Mutating a minibinder against a bacterial SnoaL-like domain-containing protein

The target was a bacterial SnoaL-like domain-containing protein.

Target sequence: MNANEELIQKFYTAFQNKDGQTMVSLYHPEIQFEDPAFGKLTGKEAGAMWLMLLERSQNLTIRFSNIKANDTEGSANWEADYSFSKTGRLVQNKIQAKFTFKDGKIIQHKDQFSMWKWLGMAMGPIGYLLGWWPALGNKVKKEAITGLQLYMKRKRM

Starting binder sequence: SNPYIRRIYAILELFRRWAERNGKPEALANIRTARRMFDRIDNGDGSDEAIDELLDAMQAVIDEILADMRERARR

All structures and effects on binding described here were computational predictions, and none was measured.

The first trial introduced I51Q into the starting design, which served as the parent, meaning the best design so far. Binder Ile51, in helix 3, lay against target Lys139. In the I51Q variant, the predicted interaction with the target was greatly weakened. No reliable bound arrangement emerged, suggesting that a polar amide was a poor substitute for a hydrocarbon beside the aliphatic stem of the lysine.

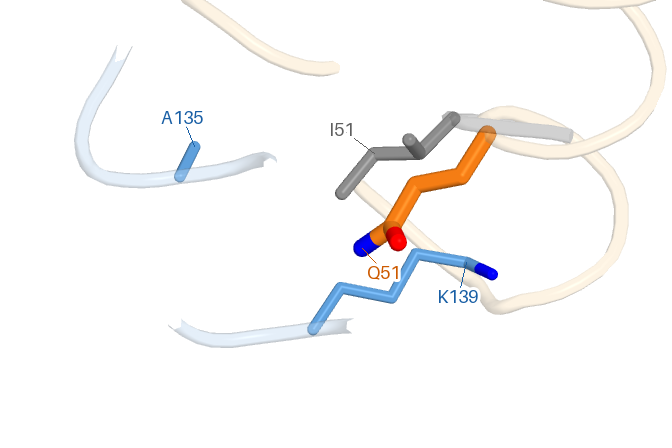
I51Q overlaid on the parent's pose, with the old side chain gray, the new one orange, and target Ala135 and Lys139 blue. The close-ups each come from a single predicted structure, whose polar contacts are dashed; the text goes by what most predictions agree on, which may be fewer bonds.

The second trial combined Y4L, F15R and I51S. In binder helix 1, Tyr4 rested on target Trp132, Trp133 and Pro134, and Phe15 grazed Leu129; Ile51 met Lys139 as before. The combination was predicted to be strongly affinity-reducing. The binder could not be placed with confidence. Another polar residue at position 51 was a plausible cause, although its effect was not isolated.

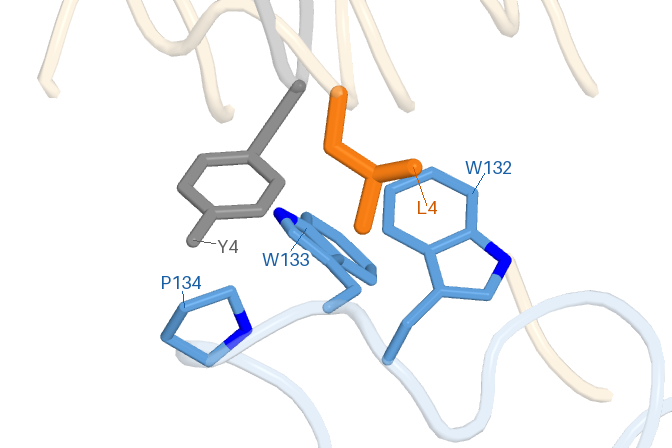
Y4L overlaid on the parent's pose beside target Trp132, Trp133 and Pro134.

The third trial, M58Q, changed a helix 3 methionine that touched target Ile126 and Leu130. The mutation sharply lowered computed affinity and left no dependable model of the complex. Glutamine is close to methionine in size, so the likely problem was its polarity against these aliphatic side chains.

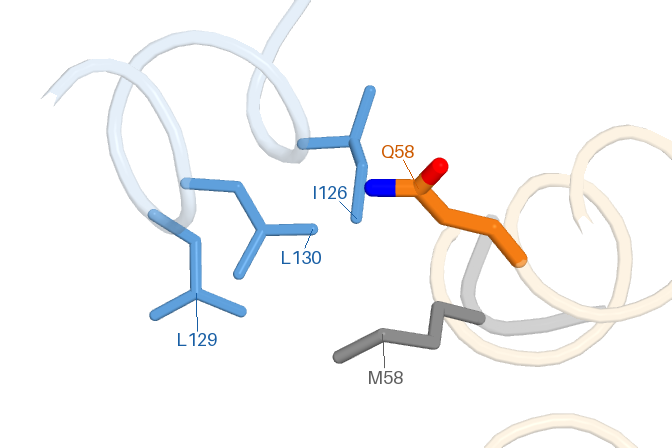
M58Q overlaid on the parent's pose near target Ile126, Leu129 and Leu130.

The fourth trial made R7W, I8F and Q59L. Binder Arg7 lay on target Trp132, Ile8 contacted Leu130 and both tryptophans, and Gln59 in helix 3 brushed Met123 and Ile126. With these mutations, predicted binding held roughly steady, and the parent was retained. Trp7 now met target Leu129, Phe8 kept Leu130 and Trp132, and Leu59 settled on Ile126. Binder Ile5 and Phe38 gained target Trp132, while Tyr4 left Trp133 and Pro134 for Trp116. The added hydrophobic bulk apparently rearranged the interface without improving it.

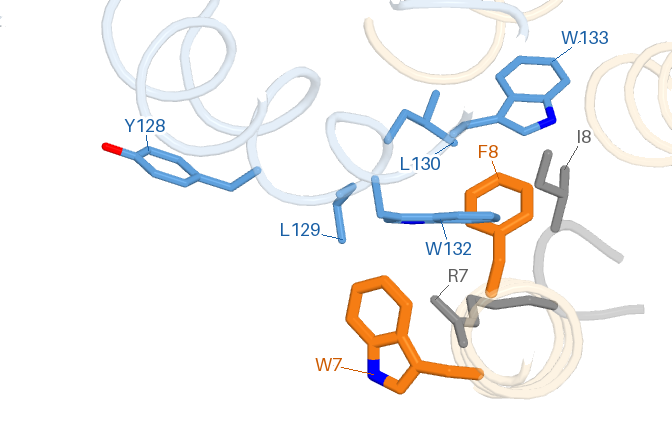
I8F and R7W with target Tyr128, Leu129, Leu130, Trp132 and Trp133.

The fifth trial joined R7L and I8M, at the binder positions facing target Trp132, with D52Y. Asp52 in helix 3 formed a salt bridge with target Lys139 but also sat near the like-charged Glu143. The variant was predicted to engage the target far less strongly than the parent did. Without a trustworthy complex, removal of the salt bridge could not be separated from the changes in helix 1.

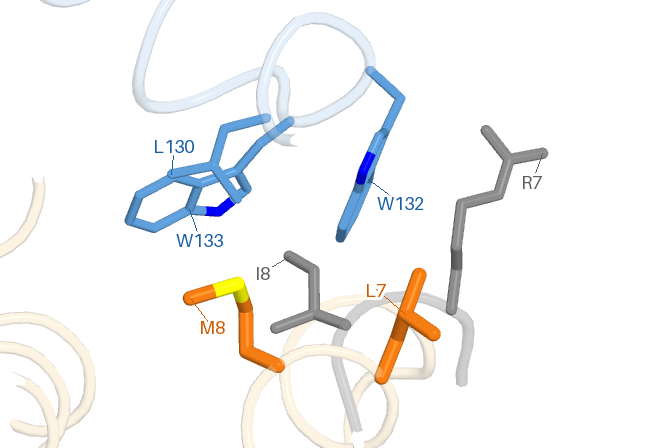
I8M and R7L with target Leu130, Trp132 and Trp133.

The sixth trial, I51E, replaced the binder isoleucine beside target Lys139 with an acid. Compared with the parent, the variant was expected to bind much more weakly, and its position on the target was uncertain. Glutamate can pair with lysine, but nonpolar contact seemed to matter more here than an opposite charge.

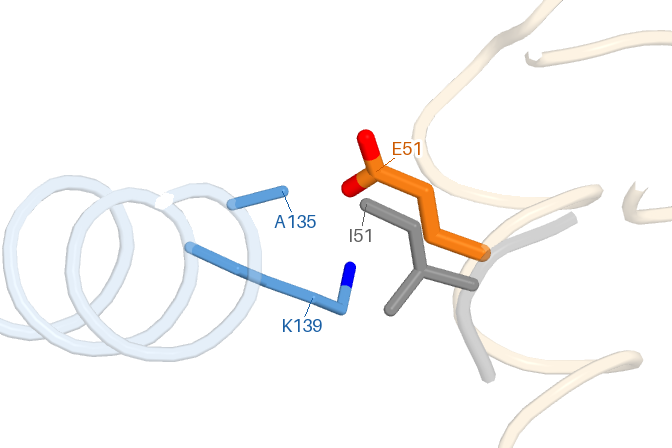
I51E with target Ala135 and Lys139.

The seventh trial combined R7N, L55F and I62T. Binder Arg7 touched target Trp132; in helix 3, Leu55 sat among target Met123, Ile126 and Leu136, and Ile62 covered Pro125, Ile126 and Leu129. In this variant, the modelled interaction was severely weakened, with no convincing bound structure. Crowding at position 55 or lost nonpolar surface at 7 or 62 could have contributed.

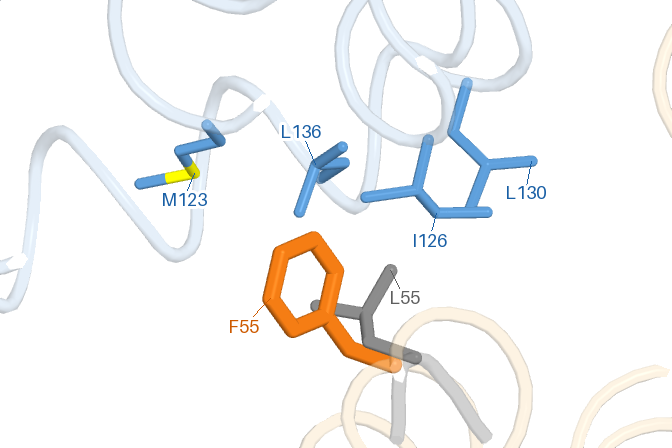
L55F with target Met123, Ile126, Leu130 and Leu136.

The eighth trial paired Y4D with D48N. Binder Tyr4 covered target Trp132, Trp133 and Pro134, while Asp48 in helix 3 touched Lys139 and formed a salt bridge with Lys142. The pair was predicted to be affinity-enhancing, and the variant became the parent. Asp4 retained only Trp132, and Asn48 only Lys139, but binder Ile51 gained target Trp133 and Ala135, and Asp52 now also packed against Lys139. Helix 3 may have seated better, although neither mutation could be credited alone.

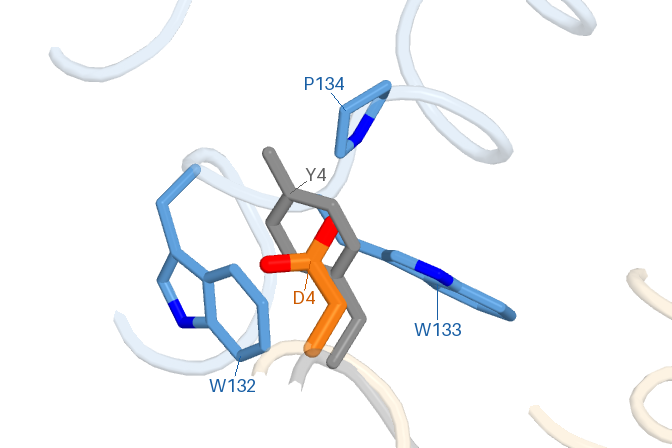
Y4D with target Trp132, Trp133 and Pro134.

The ninth trial introduced D4L, I8M and I51D. Binder Asp4 touched target Trp132, Ile8 both tryptophans, and Ile51 Trp133, Ala135 and Lys139. Together the mutations greatly lowered predicted affinity. No reliable contacts could be read, but burying a carboxylate at position 51 was a likely cost, consistent with I51E.

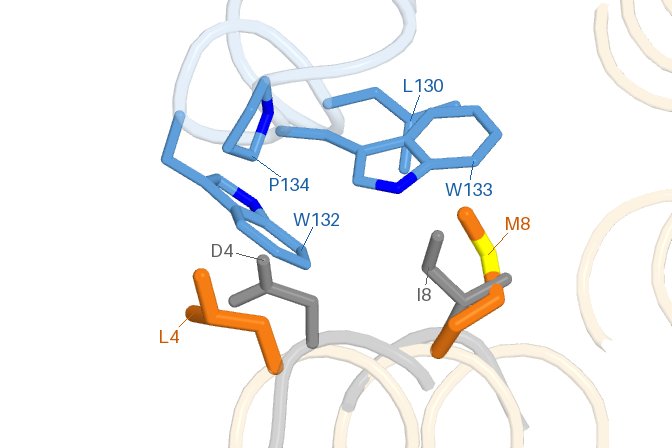
I8M and D4L overlaid on the parent's pose near target Leu130, Trp132, Trp133 and Pro134.

The tenth trial changed each helix, through R7I, F38S and Q59Y. Binder Arg7 lay against target Trp132, Phe38 in helix 2 against Trp133, and Gln59 at the edge of Met123 and Ile126. When these mutations entered the parent, computed binding declined steeply and the docking became uncertain. Serine may have left a gap beside Trp133, or tyrosine may have been too bulky at position 59.

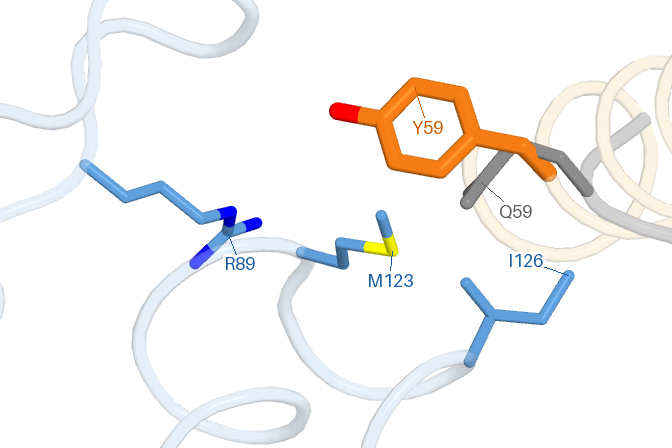
Q59Y with target Arg89, Met123 and Ile126.

The eleventh trial made D52Y alone, replacing the binder aspartate that paired with target Lys139 near Glu143. The variant was modelled as engaging the target far less strongly than the parent did, and it had no well-defined placement. In this parent, tyrosine apparently could not make up for the lost salt bridge.

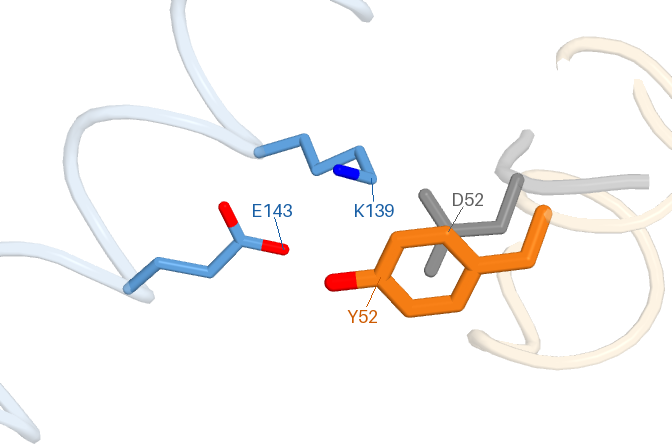
D52Y overlaid on the parent's pose beside target Lys139 and Glu143.

The twelfth trial combined I8R, I41T and M58G. Binder Ile8 contacted target Trp132 and Trp133, Ile41 in helix 2 touched Trp133, and Met58 met Ile126 and Leu130. Relative to the parent, predicted binding was much weaker, and no credible complex emerged. Each mutation removed a hydrophobic side chain from a nonpolar contact, and glycine may also have destabilized helix 3.

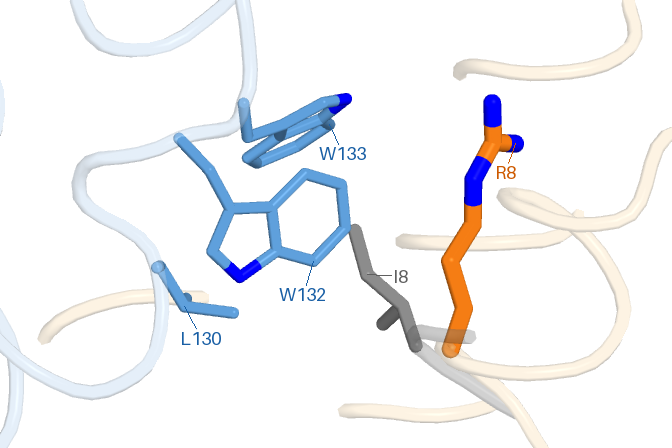
I8R overlaid on the parent's pose near target Leu130, Trp132 and Trp133.

The thirteenth trial, I51M, altered the binder residue lying among target Trp133, Ala135 and Lys139. The predicted interaction was strengthened, and the mutation was carried forward. Methionine kept the same partners. Binder Leu55 gained target Leu136 and Gln59 gained Ile126, while Ile41 lost Trp133, and Asn48 and Asp52 stopped packing against Lys139. A longer, flexible side chain that remained nonpolar probably let helix 3 fit better, although the contacts alone did not establish this.

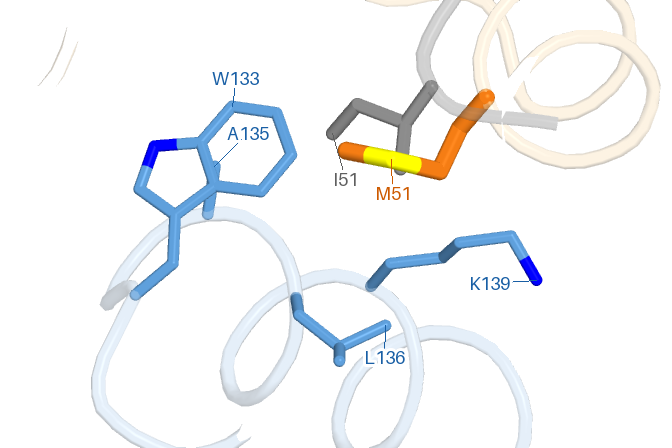
I51M with target Trp133, Ala135, Leu136 and Lys139.

The fourteenth trial paired M51D with L55Y. Binder Met51 touched target Trp133, Ala135 and Lys139, and Leu55 touched Ile126 and Leu136. The pair was computed to be strongly affinity-reducing, leaving the binding mode unresolved. Both mutations brought polar groups to a largely nonpolar surface, where shedding water would probably be costly.

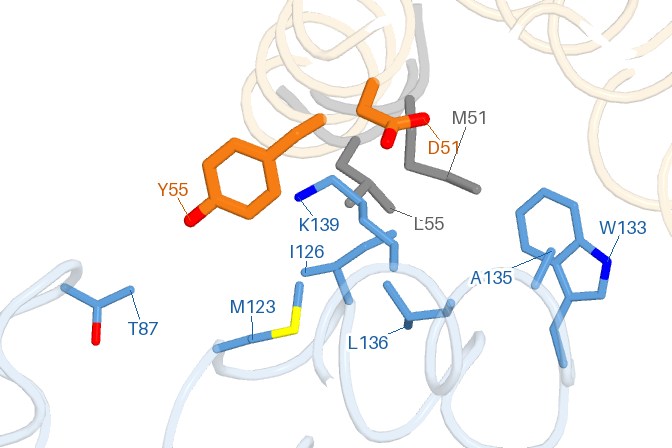
L55Y and M51D overlaid on the parent's pose, with target residues including Ile126, Trp133, Leu136 and Lys139.

The fifteenth trial made D4S and I8N, at binder positions that by now both contacted target Trp132 and Trp133. The mutations lowered predicted affinity by a wide margin. Ser4 hydrogen-bonded to the backbone of Trp132 and touched Trp133, but Asn8 kept only Trp133, and binder Gln59 lost target Ile126. The new hydrogen bond may have been too little to offset the loss of hydrophobic cover at position 8.

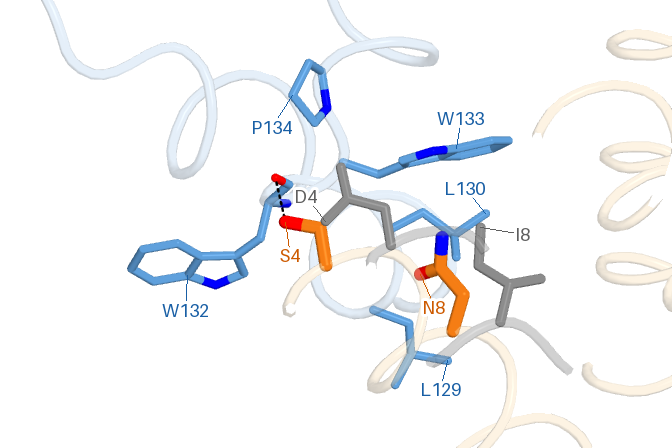
D4S and I8N with target Leu129, Leu130, Trp132, Trp133 and Pro134.

The sixteenth trial combined F38L, G46D and D52Y. Binder Phe38 rested on target Trp133, Gly46 in a loop made no lasting contact, and Asp52 paired with Lys139 near Glu143. With these mutations, predicted binding improved, and the variant became the parent.

Leu38 only grazed Trp133, Asp46 made a backbone hydrogen bond to Lys139, and Tyr52 lay along Lys139 and Glu143, hydrogen-bonding to the latter. Binder Ile8, Ile41 and Met51 also picked up target Leu130, Trp133 and Leu136, respectively. Tyrosine removed a like-charge pairing, yet D52Y alone had fared badly. Its effect therefore seemed to depend on the accompanying mutations or on Met51, perhaps because the loop now gave Lys139 another partner.

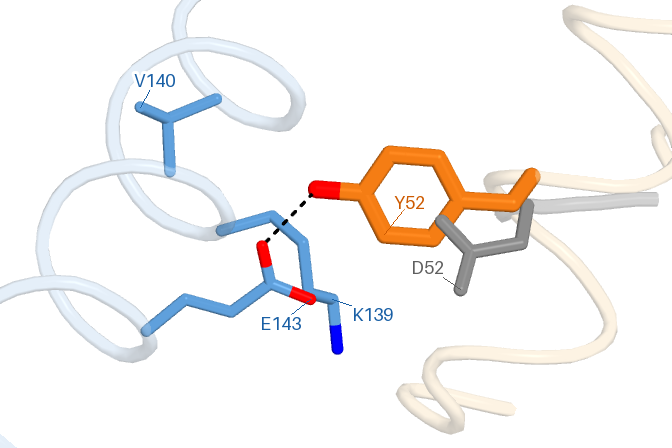
D52Y with target Lys139, Val140 and Glu143.

The seventeenth trial, M51V, shortened the binder side chain that spanned target Trp133, Ala135, Leu136 and Lys139. The variant was expected to engage the target far less strongly than the parent did. Valine reached only Lys139, suggesting that this position needed length as well as hydrophobicity.

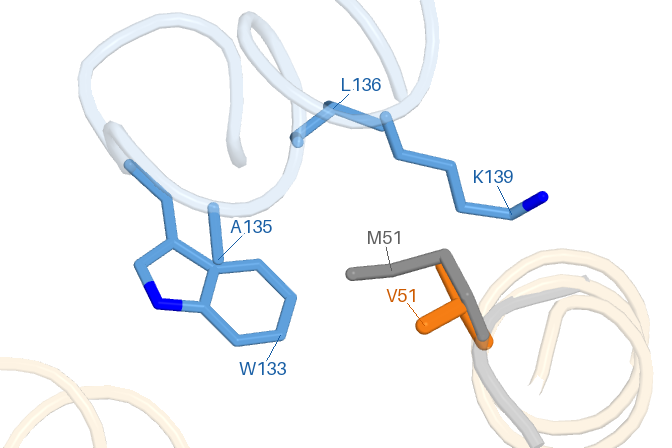
M51V with target Trp133, Ala135, Leu136 and Lys139.

The eighteenth trial introduced I8T, Y52F and L55E. Binder Ile8 met target Leu130 and both tryptophans, Tyr52 met Lys139 and Glu143, and Leu55 met Ile126 and Leu136. Against the parent, the variant was predicted to bind much more weakly, and it could not be positioned reliably. A buried charge at 55, a smaller polar residue at 8 and the missing hydroxyl at 52 were all possible causes.

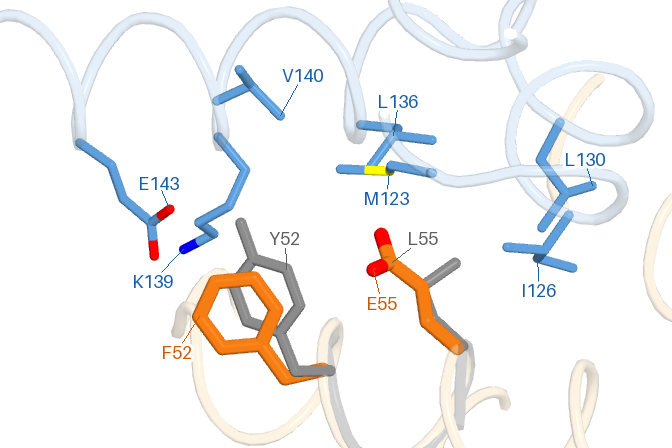
L55E and Y52F overlaid on the parent's pose, with target residues including Ile126, Leu136, Lys139 and Glu143.

The nineteenth trial paired D46N with L54I. Binder Asp46 made its backbone hydrogen bond to target Lys139, and Leu54 in helix 3 touched Trp133. In this variant, the computed interaction was greatly weakened. Asn46 preserved the hydrogen bond, but Ile54 had no persistent target contact. Binder Leu38 gained Trp133 as Ile41 lost it, and Leu55 lost Ile126. Branching close to the backbone at position 54 may have disturbed the packing, although the lost charge at 46 could also have mattered.

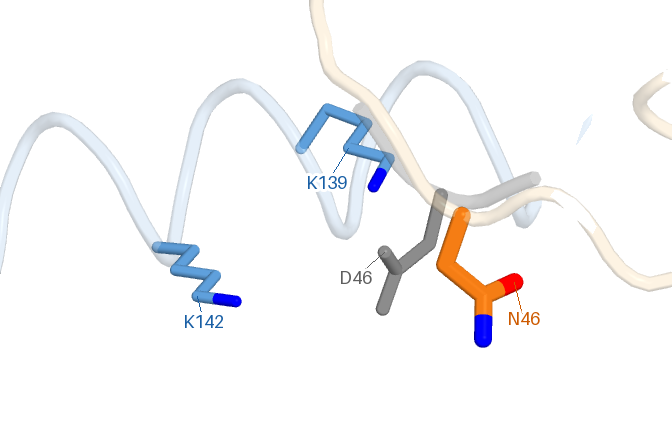
D46N with target Lys139 and Lys142.

The best design was therefore that of the sixteenth trial, carrying Y4D, F38L, G46D, D48N, I51M and D52Y. It was predicted to bind far better than the starting design, and its interface was modelled with confidence.

Final binder sequence: SNPDIRRIYAILELFRRWAERNGKPEALANIRTARRMLDRIDNGDDSNEAMYELLDAMQAVIDEILADMRERARR

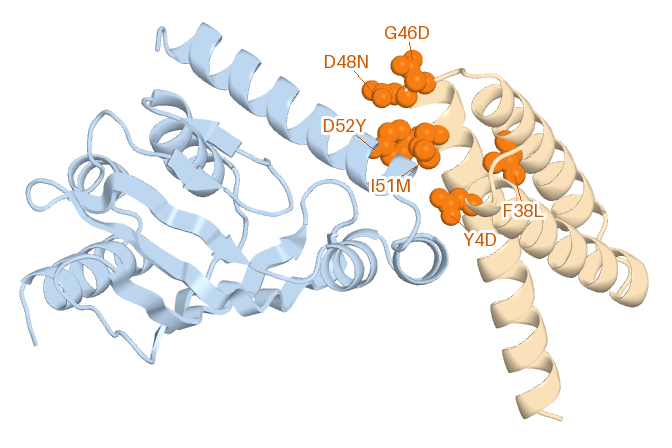
The final complex, with the target pale blue, the binder pale orange, and side chains that differ from the start as orange spheres.

Against this target, the predictions favored a continuous nonpolar binder face. The clearest evidence came from position 51, where methionine reached target Trp133, Ala135, Leu136 and Lys139, and position 58, where methionine covered Ile126 and Leu130. Combined mutations also supported keeping binder Ile8, Ile41 and Leu54 around target Trp133, and Leu55 and Ile62 along Ile126. Binder Asp4 and Arg7 lay beside target Trp132, where a larger aromatic residue at either position showed no advantage in the combinations tried.

Near target Lys139 and Glu143, the predictions favored hydrogen-bonding partners: the binder backbone at 46, Asn48 and Tyr52, with the tyrosine favored only alongside Leu38, Asp46 and Met51. They disfavored polar, acidic or short side chains at 51 and glutamine at 58. Less directly, they also argued against polar residues at 8, aromatic or charged residues at 55, and isoleucine in place of leucine at 54.